# Fitting a helical minibinder to a bacterial methyltransferase domain

An arginine sits in a loop of our target, a bacterial methyltransferase domain-containing protein, offering both a charged tip and a long side chain to lean against. Nearby lie a leucine, two lysines and an arginine-rich helix.

Target sequence: MGLWSPHPARLHHDGPPARAACRTVSPRRPAPEESPSLVAEIEGYRRDPEFLATLRGRDFRFRTAWGLFSPREVDLGSALLIEHLDEVGVTEGADTVDIGCGYGAIGLVLASMAPRGETWLLDKDFVAVERARLNAEANHLTNVKAVLSNGLSAVPPGRLFDVATANLPAKAGNEMLTLILADAHAHLKPGGRLTVVTTNALRRFIERMFEELFGNSEKVKQGRLHTVSMAEKR

Starting minibinder: SPEEELNRLLDEAEDRGLVEEVLREQSEFYEYVKEQGLEDMSDDEKFAQFADVLRDLLSGGSGSSARRFRRRR

Predicted complex (target, then binder):
């Protein structure tokens, strides 16, 4: 048998589709009867963006901020990773970490899947961490610890996780990407798994790094623009 | 397969030192996909769609990719 549970907590309340669909449900402006003035547009932008999303059959509320990644909706890469979280070994008691968590899209889903474990959300952007904390509270997730961190630098050396996830941007640069991957490996328990989503252009880089750091690499899913890749610490 | 063909094109672009151009094409195309709602198609059709973008990049070799990615007229 595998070292992980395939999908224990979710079996009670939803018949899983082959992969749980993810879609954003955003409040939209009413159909325009009048175009707003520029001043009215600016005042509207001063309010934080907010949206609803159904992720793996559950509704989530997100308050975000302009300047954060994908402030109006769950980005397509994160959605692809979330749709395949069945394959990454999240049990109800798993300790999990999302690296570069943003306002919490992936991480809050992890927390909801592992309610008896602790979920860490790490981001170097102060605004992202503040929104992730707000969103955990707004979604009634009490097992979330959002921490300002450059990669995993704020994680104590002895803190280990069962599951690590990341949506890794190419703009971080190869040096930072390498450090994140290496530090994630160091913070995983034996049998723990790192699952990342990247643009397809980084697919070979991730595969090579996973082989070098973990001795294995699996392509979980490739879409039009993104690839979800996974490695296991042995 | 369409996935294998997409990956072959991605690998060719990397071998030619064009990864930054591919990232720019993906960023522009990502916004187009969001605006047009192009998720209601098969995986194979999705692979073929971006493969066409890469073929244009690799065959043209110069200029702004934004001007080559045309909206419907």
């Amino acid at each position: 048998m595998g070292l992980w549970s395939p999908h224990p907590a979710r079996l009670h309340h939803d018949g899983p589709p082959a992969r749980a669909a993810c879609r954003t449900v955003s409040p939209r402006r009413p159909a325009p009867e009048e175009s707003p003035s520029l001043v009215a547009e600016i005042e509207g932008y001063r309010r934080d963006p907010e949206f609803l999303a159904t992720l793996r059959g559950r509704d989530f509320r997100f308050r975000t901020a302009w300047g954060l990644f994908s402030p109006r909706e769950v980005d397509l890469g994160s959605a692809l990773l979330i749709e395949h979280l069945d394959e990454v070994g999240v049990t109800e008691g798993a300790d999990t970490v999302d690296i570069g968590c943003g306002y919490g899209a992936i991480g809050l889903v992890l927390a909801s899947m592992a309610p008896r474990g602790e979920t860490w959300l790490l981001d170097k952007d102060f605004v992202a961490v503040e929104r992730a904390r707000l969103n955990a509270e707004a979604n009634h997730l009490t097992n979330v610890k959002a921490v300002l961190s450059n990669g995993l630098s704020a994680v104590p050396p002895g803190r280990l996780f069962d599951v690590a996830t990341a949506n890794l941007p190419a703009k971080a640069g190869n040096e930072m990407l390498t450090l994140i991957l290496a530090d994630a490996h160091a913070h995983l328990k034996p049998g723990g798994r790192l699952t990342v989503v990247t643009t397809n252009a980084l697919r070979r880089f991730i595969e090579r790094m996973f082989e070098e750091l973990f001795g294995n690499s699996e392509k979980v899913k490739q879409g039009r623009l993104h690839t979800v890749s996974m490695a296991e610490k042995r | 397969s369409p996935e294998e063909e997409l990956n072959r094109l991605l690998d060719e672009a990397e071998d030619r030192g064009l990864v930054e151009e591919v990232l720019r094409e993906q960023s522009e195309f990502y916004e187009y996909v969001k605006e047009q709602g192009l998720e209601d198609m098969s995986d194979d059709e999705k692979f073929a769609q971006f493969a066409d973008v890469l073929r244009d990049l690799l065959s043209g070799g110069s200029g702004s990719s934004a001007r080559r990615f045309r909206r419907r007229r």

Every structure and binding outcome here is a computer prediction rather than a measurement. Each step modifies the running best, and its replacements carry forward only if it scores higher. Residues numbered 75 and above are the target's; the others named are the binder's.

## Around the arginine loop

Step 1. What happens on changing methionine 41 to isoleucine and aspartate 43 to tyrosine? Met41 grazes the target's Arg224, while Asp43 forms a salt bridge with Lys221.

Prediction: The variant scores far below the start, with no reliable binding pose. Trading a charge pair for a bulky ring may be responsible, but the replacements are not separated.

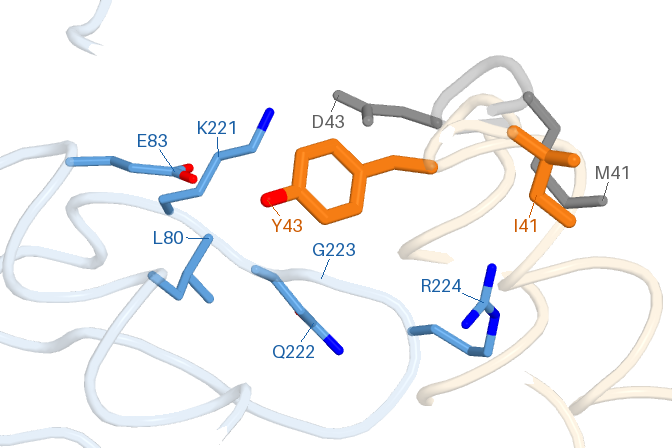
Methionine 41 to isoleucine and aspartate 43 to tyrosine, overlaid on the earlier pose near Lys221 and Arg224, with old side chains gray, new ones orange and target residues blue. Only one of the repeated predictions is pictured each time, with dashes for its possible hydrogen bonds; the text follows the consensus of the predictions, so the two can differ.

Step 2. What if the same two replacements come with arginine 71 to alanine? Arg71, in the fourth helix, has no lasting target contact.

Prediction: Predicted affinity is again much lower, and the pose unresolved. Removing this charge does not rescue the pair.

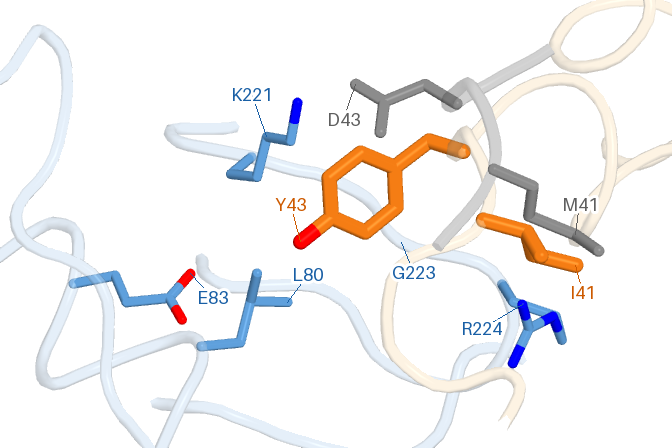
Methionine 41 to isoleucine and aspartate 43 to tyrosine, overlaid on the earlier pose beside Lys221, Gly223 and Arg224.

## Along the second helix

Step 3. How do tyrosine 30 to tryptophan and lysine 46 to glutamine fare? Tyr30 hydrogen-bonds to the Leu76 backbone and rests against Leu76, Leu225 and His226. Lys46 lies against the similarly charged Arg224.

Prediction: This pair is inferior by the score. Gln46 still touches Arg224, but the binder shifts and Trp30 lacks the hydrogen bond, which may outweigh any relief from charge repulsion.

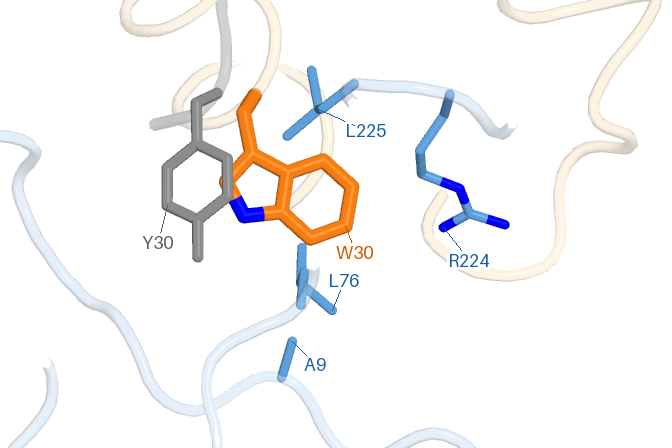
Tyrosine 30 to tryptophan near Leu76, Arg224 and Leu225, with the old binder overlaid on the new pose.

Step 4. What about glutamine 26 to asparagine with alanine 66 to serine? Gln26 touches Thr199 and Leu225, hydrogen-bonding to the latter's backbone. Ala66 has no stable partner.

Prediction: The change is predicted to be strongly deleterious, and no dependable pose emerges. Asparagine, one carbon shorter, perhaps cannot reach that backbone.

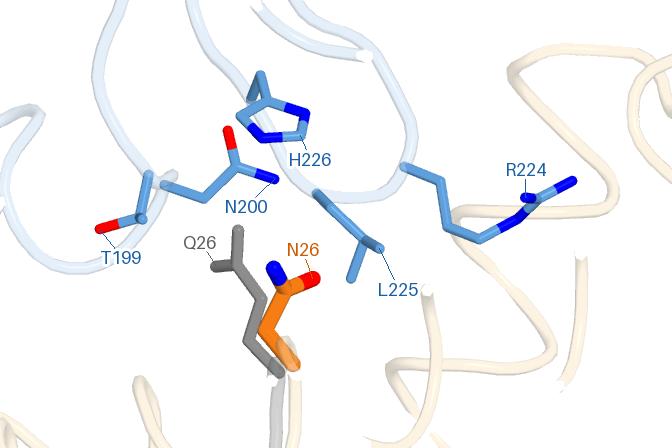
Glutamine 26 to asparagine, overlaid on the earlier pose near Thr199 and Leu225.

Step 5. What follows from glutamate 3 to asparagine, leucine 23 to serine and phenylalanine 50 to leucine? Glu3 pairs with Lys219, Leu23 nestles against Ala170, Thr199 and Ala201, and Phe50 meets Leu225.

Prediction: The trio scores below the start. In a shifted pose, Ser23 hydrogen-bonds to Thr199 but leaves both alanines, Asn3 disengages, and Leu50 only brushes Leu225. One new polar bond probably cannot repay the lost nonpolar contact.

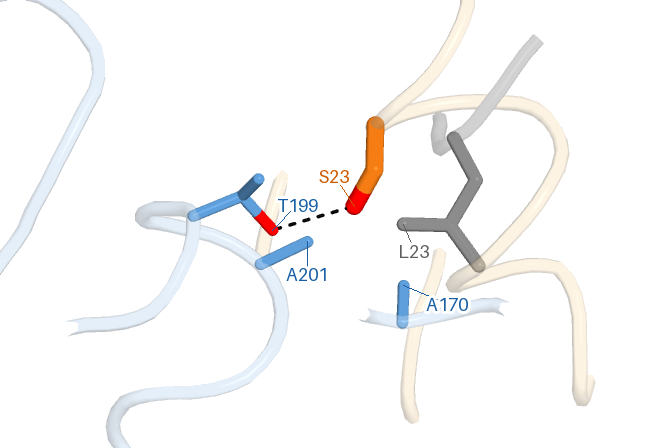
Leucine 23 to serine beside Ala170, Thr199 and Ala201.

Step 6. What do glutamine 26 to glutamate, glutamate 45 to aspartate and alanine 66 to methionine do? Of the old residues, only Gln26 steadily engages the target, at Thr199 and Leu225.

Prediction: Predicted affinity is higher, and all three enter the running best. Glu26 hydrogen-bonds to Thr199 and the backbone of Asn200 and Ala201, while Asp45 and Met66 find no steady partner. Backbone NH groups at the start of a helix suit a carboxylate, making Glu26 a plausible, though unisolated, contributor.

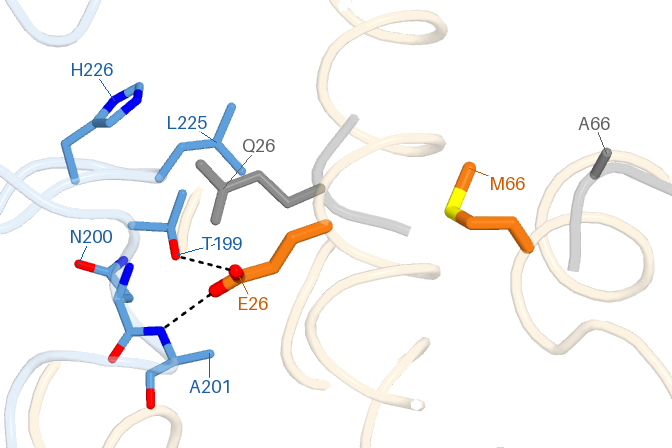
Glutamine 26 to glutamate and alanine 66 to methionine, with Thr199, Asn200 and Ala201.

## The third helix and the loop before it

Step 7. How does methionine 41 to isoleucine fare alongside aspartate 52 to glutamate? Neither old residue consistently touches the target in the running best.

Prediction: The pair is predicted to boost binding and is kept. Ile41 merely skims Arg224 and Glu52 stays unengaged, so the contacts do not explain the gain.

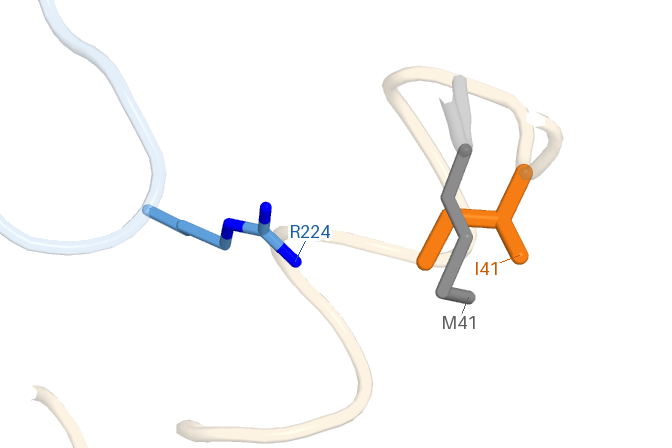
Methionine 41 to isoleucine beside Arg224.

Step 8. What about aspartate 43 to tyrosine with glutamine 49 to leucine? Asp43 currently has no stable contact, and Gln49 just brushes Arg224.

Prediction: The design scores far below the running best and cannot be placed confidently. Every variant containing Tyr43 shares this result, suggesting that the ring fits poorly, although it is never tested alone.

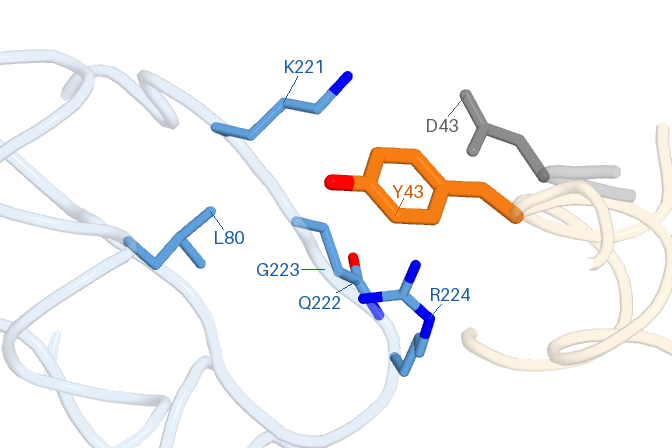
Aspartate 43 to tyrosine near Lys221, Gly223 and Arg224.

## The alanine patch

Step 9. What if glutamine 49 to leucine accompanies leucine 23 to isoleucine instead? Leu23 sits against Ala170 and Ala201.

Prediction: Predicted affinity is much lower. The binder shifts, Ile23 retains only Ala170, Leu49 makes no steady contact, and Glu26 and Tyr30 each lose a bond to the target backbone. Isoleucine's branching near the main chain may unsettle the helix, though Leu49 could also matter.

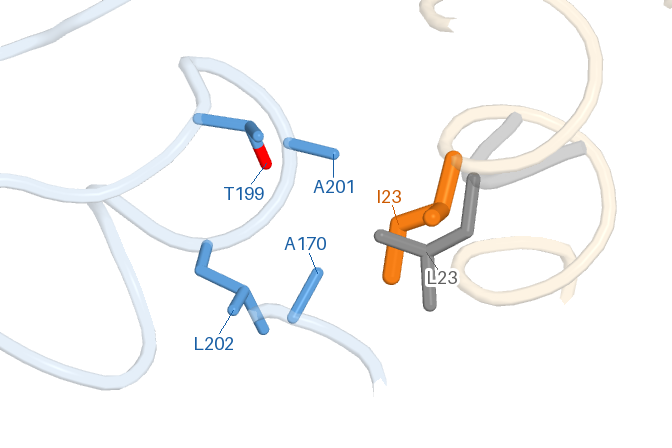
Leucine 23 to isoleucine near Ala170 and Ala201.

Step 10. How do leucine 6 to proline and leucine 23 to phenylalanine compare? Leu6 lightly touches Asn200, Gln222 and Arg224, while Leu23 covers the alanines.

Prediction: They are far inferior by the score, leaving no trustworthy pose. Proline may disrupt the first helix, and phenylalanine may crowd the patch.

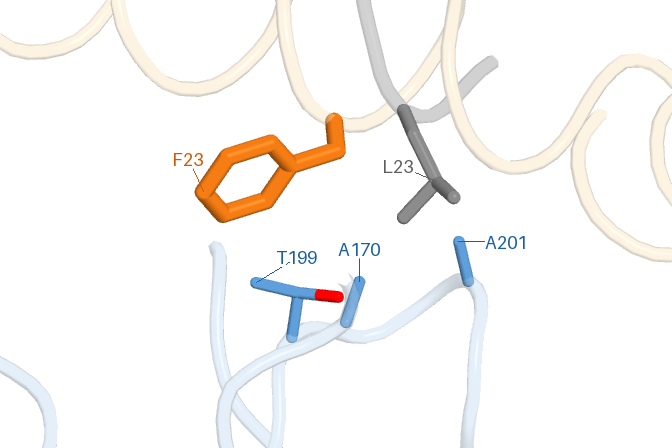
Leucine 23 to phenylalanine beside Ala170, Thr199 and Ala201.

## Beside the loop's leucine

Step 11. What comes of tyrosine 30 to lysine and lysine 46 to serine? Tyr30 still contacts Leu76, Leu225 and His226, and Lys46 still adjoins Arg224.

Prediction: This variant scores above the running best and replaces it. Lys30 forms a salt bridge with Asp75 while touching Leu225, and Ser46 hydrogen-bonds to the Arg224 backbone. Better charge matching at either position, or both, is the likely reason.

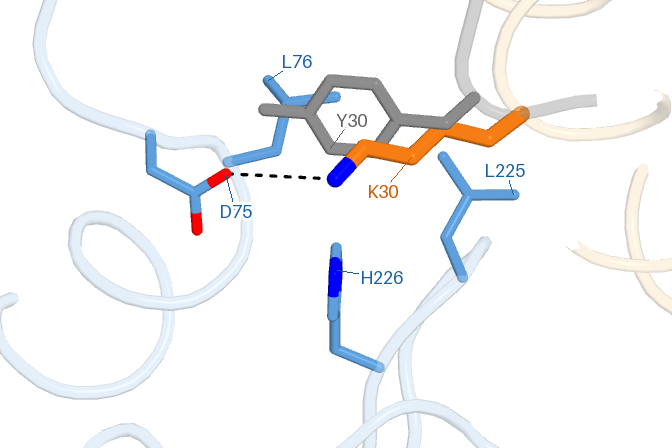
Tyrosine 30 to lysine with Asp75, Leu76, Leu225 and His226.

## Around the arginine-rich helix

Step 12. What about asparagine 7 to aspartate with glutamate 14 to tyrosine? Asn7 hydrogen-bonds to Arg203 and Gln222, and Glu14 pairs with Arg204 and Arg208.

Prediction: Together they are predicted to diminish binding sharply. Asp7 gains salt bridges to Arg203 and Lys219, but the pose moves and Glu3 loses Lys219. Tyr14 lies against Arg204 and Phe205, possibly a poor substitute for charge pairing.

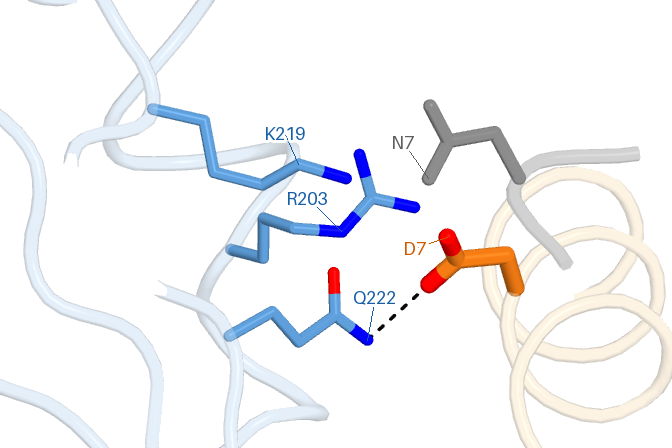
Asparagine 7 to aspartate near Arg203, Lys219 and Gln222.

Step 13. How do glutamate 26 to aspartate and aspartate 43 to leucine fare? Glu26 bonds to Thr199, Asn200 and Ala201, while Asp43 now bridges Lys221 and Arg224.

Prediction: Predicted affinity is far lower. Asp26 keeps only the Thr199 hydrogen bond, and Leu43 touches Gly223 and Arg224 without salt bridges. Shorter reach and lost charge could both contribute.

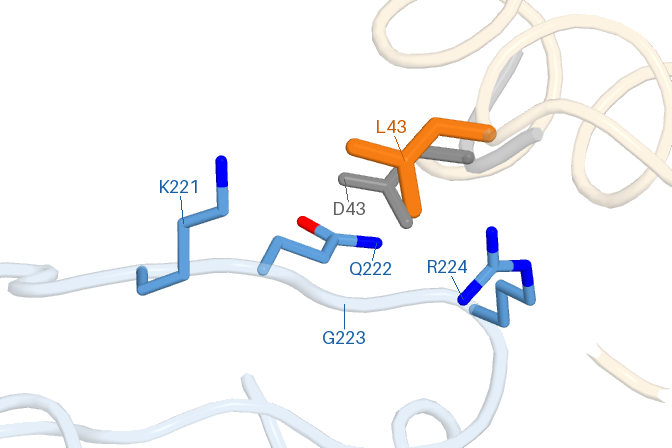
Aspartate 43 to leucine beside Lys221, Gly223 and Arg224.

Step 14. What happens with leucine 10 to isoleucine, aspartate 11 to isoleucine and glutamate 14 to aspartate? Leu10 rests on Asn200 and Ala201, Asp11 pairs with Arg203 and Arg204, and Glu14 with Arg204 and Arg208.

Prediction: The set is predicted to be highly deleterious. Both isoleucines make only glancing contact, and Asp14 keeps a salt bridge to Arg208 alone. Asp15 also loses Arg204, so this basic helix is probably left short of acidic partners.

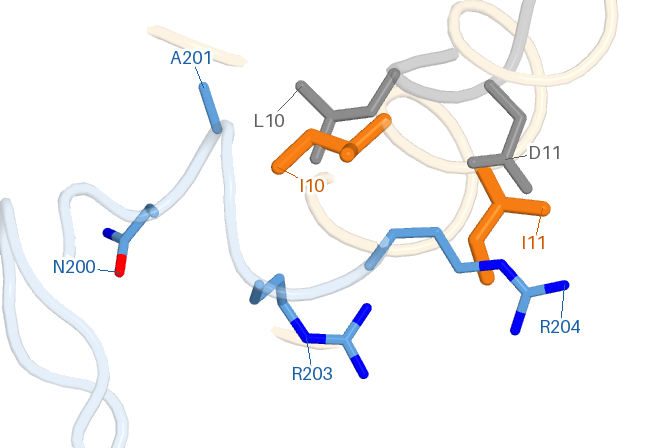
Leucine 10 to isoleucine and aspartate 11 to isoleucine near Asn200, Ala201, Arg203 and Arg204.

Step 15. What do glutamate 26 to asparagine and serine 46 to phenylalanine do? Glu26 holds Thr199 and the start of the target helix, and Ser46 bonds to the Arg224 backbone.

Prediction: The pair scores far below the running best. Asn26 only grazes Leu225, Phe46 leans on Arg224 and Leu225, and Lys30 loses Asp75. The added ring apparently cannot make up for the missing polar bonds.

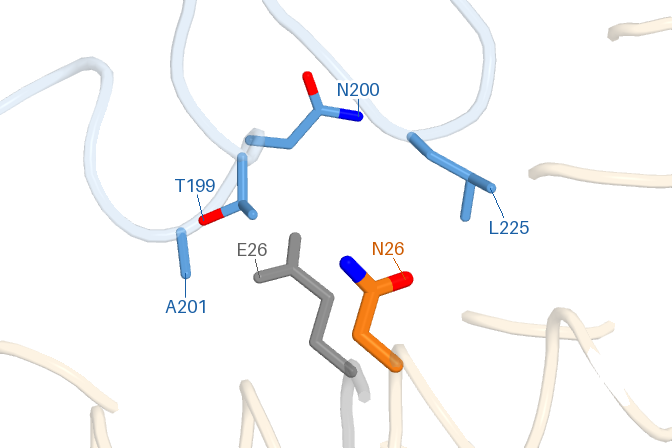
Glutamate 26 to asparagine with Thr199, Asn200, Ala201 and Leu225.

## The whole interface

The overall best comes from step 11 and scores far above the start, with a confidently modelled interface. It carries Glu26, Asp45 and Met66 from step 6, Ile41 and Glu52 from step 7, and Lys30 and Ser46 from step 11.

Final sequence: SPEEELNRLLDEAEDRGLVEEVLREESEFKEYVKEQGLEDISDDDSFAQFAEVLRDLLSGGSGSSMRRFRRRR

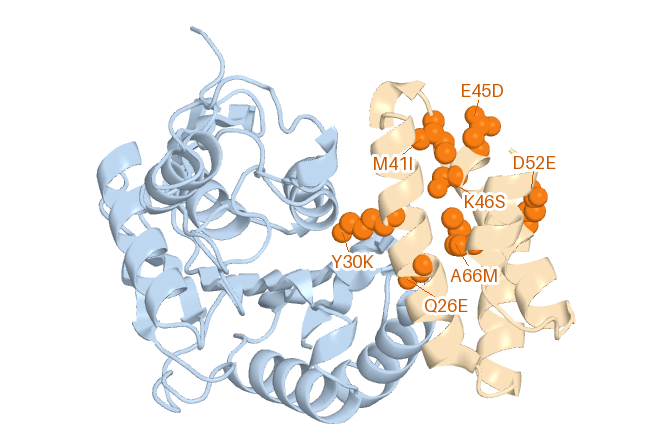
The final complex, with the target pale blue, the binder pale orange and side chains that differ from the start as orange spheres.

Since replacements always come in groups, the lessons for single positions are inferences. The predictions favor acidic binder residues facing the target's positive charges: Glu3 at Lys219, Asp11, Glu14 and Asp15 along the arginine-rich helix, and Asp43 at Lys221 and Arg224. Position 26 appears to want glutamate's charge and length to reach the Asn200 and Ala201 backbone. Leu10 and Leu23 supply nonpolar contact, as do Phe29 and Val33 against Leu225. Lysine at 30, facing Asp75, is favored together with a small polar serine at 46.

The predictions disfavor designs that shorten residue 26, replace Leu23, put tyrosine or leucine at 43, or give the first helix a proline or nonpolar residues in place of its acids.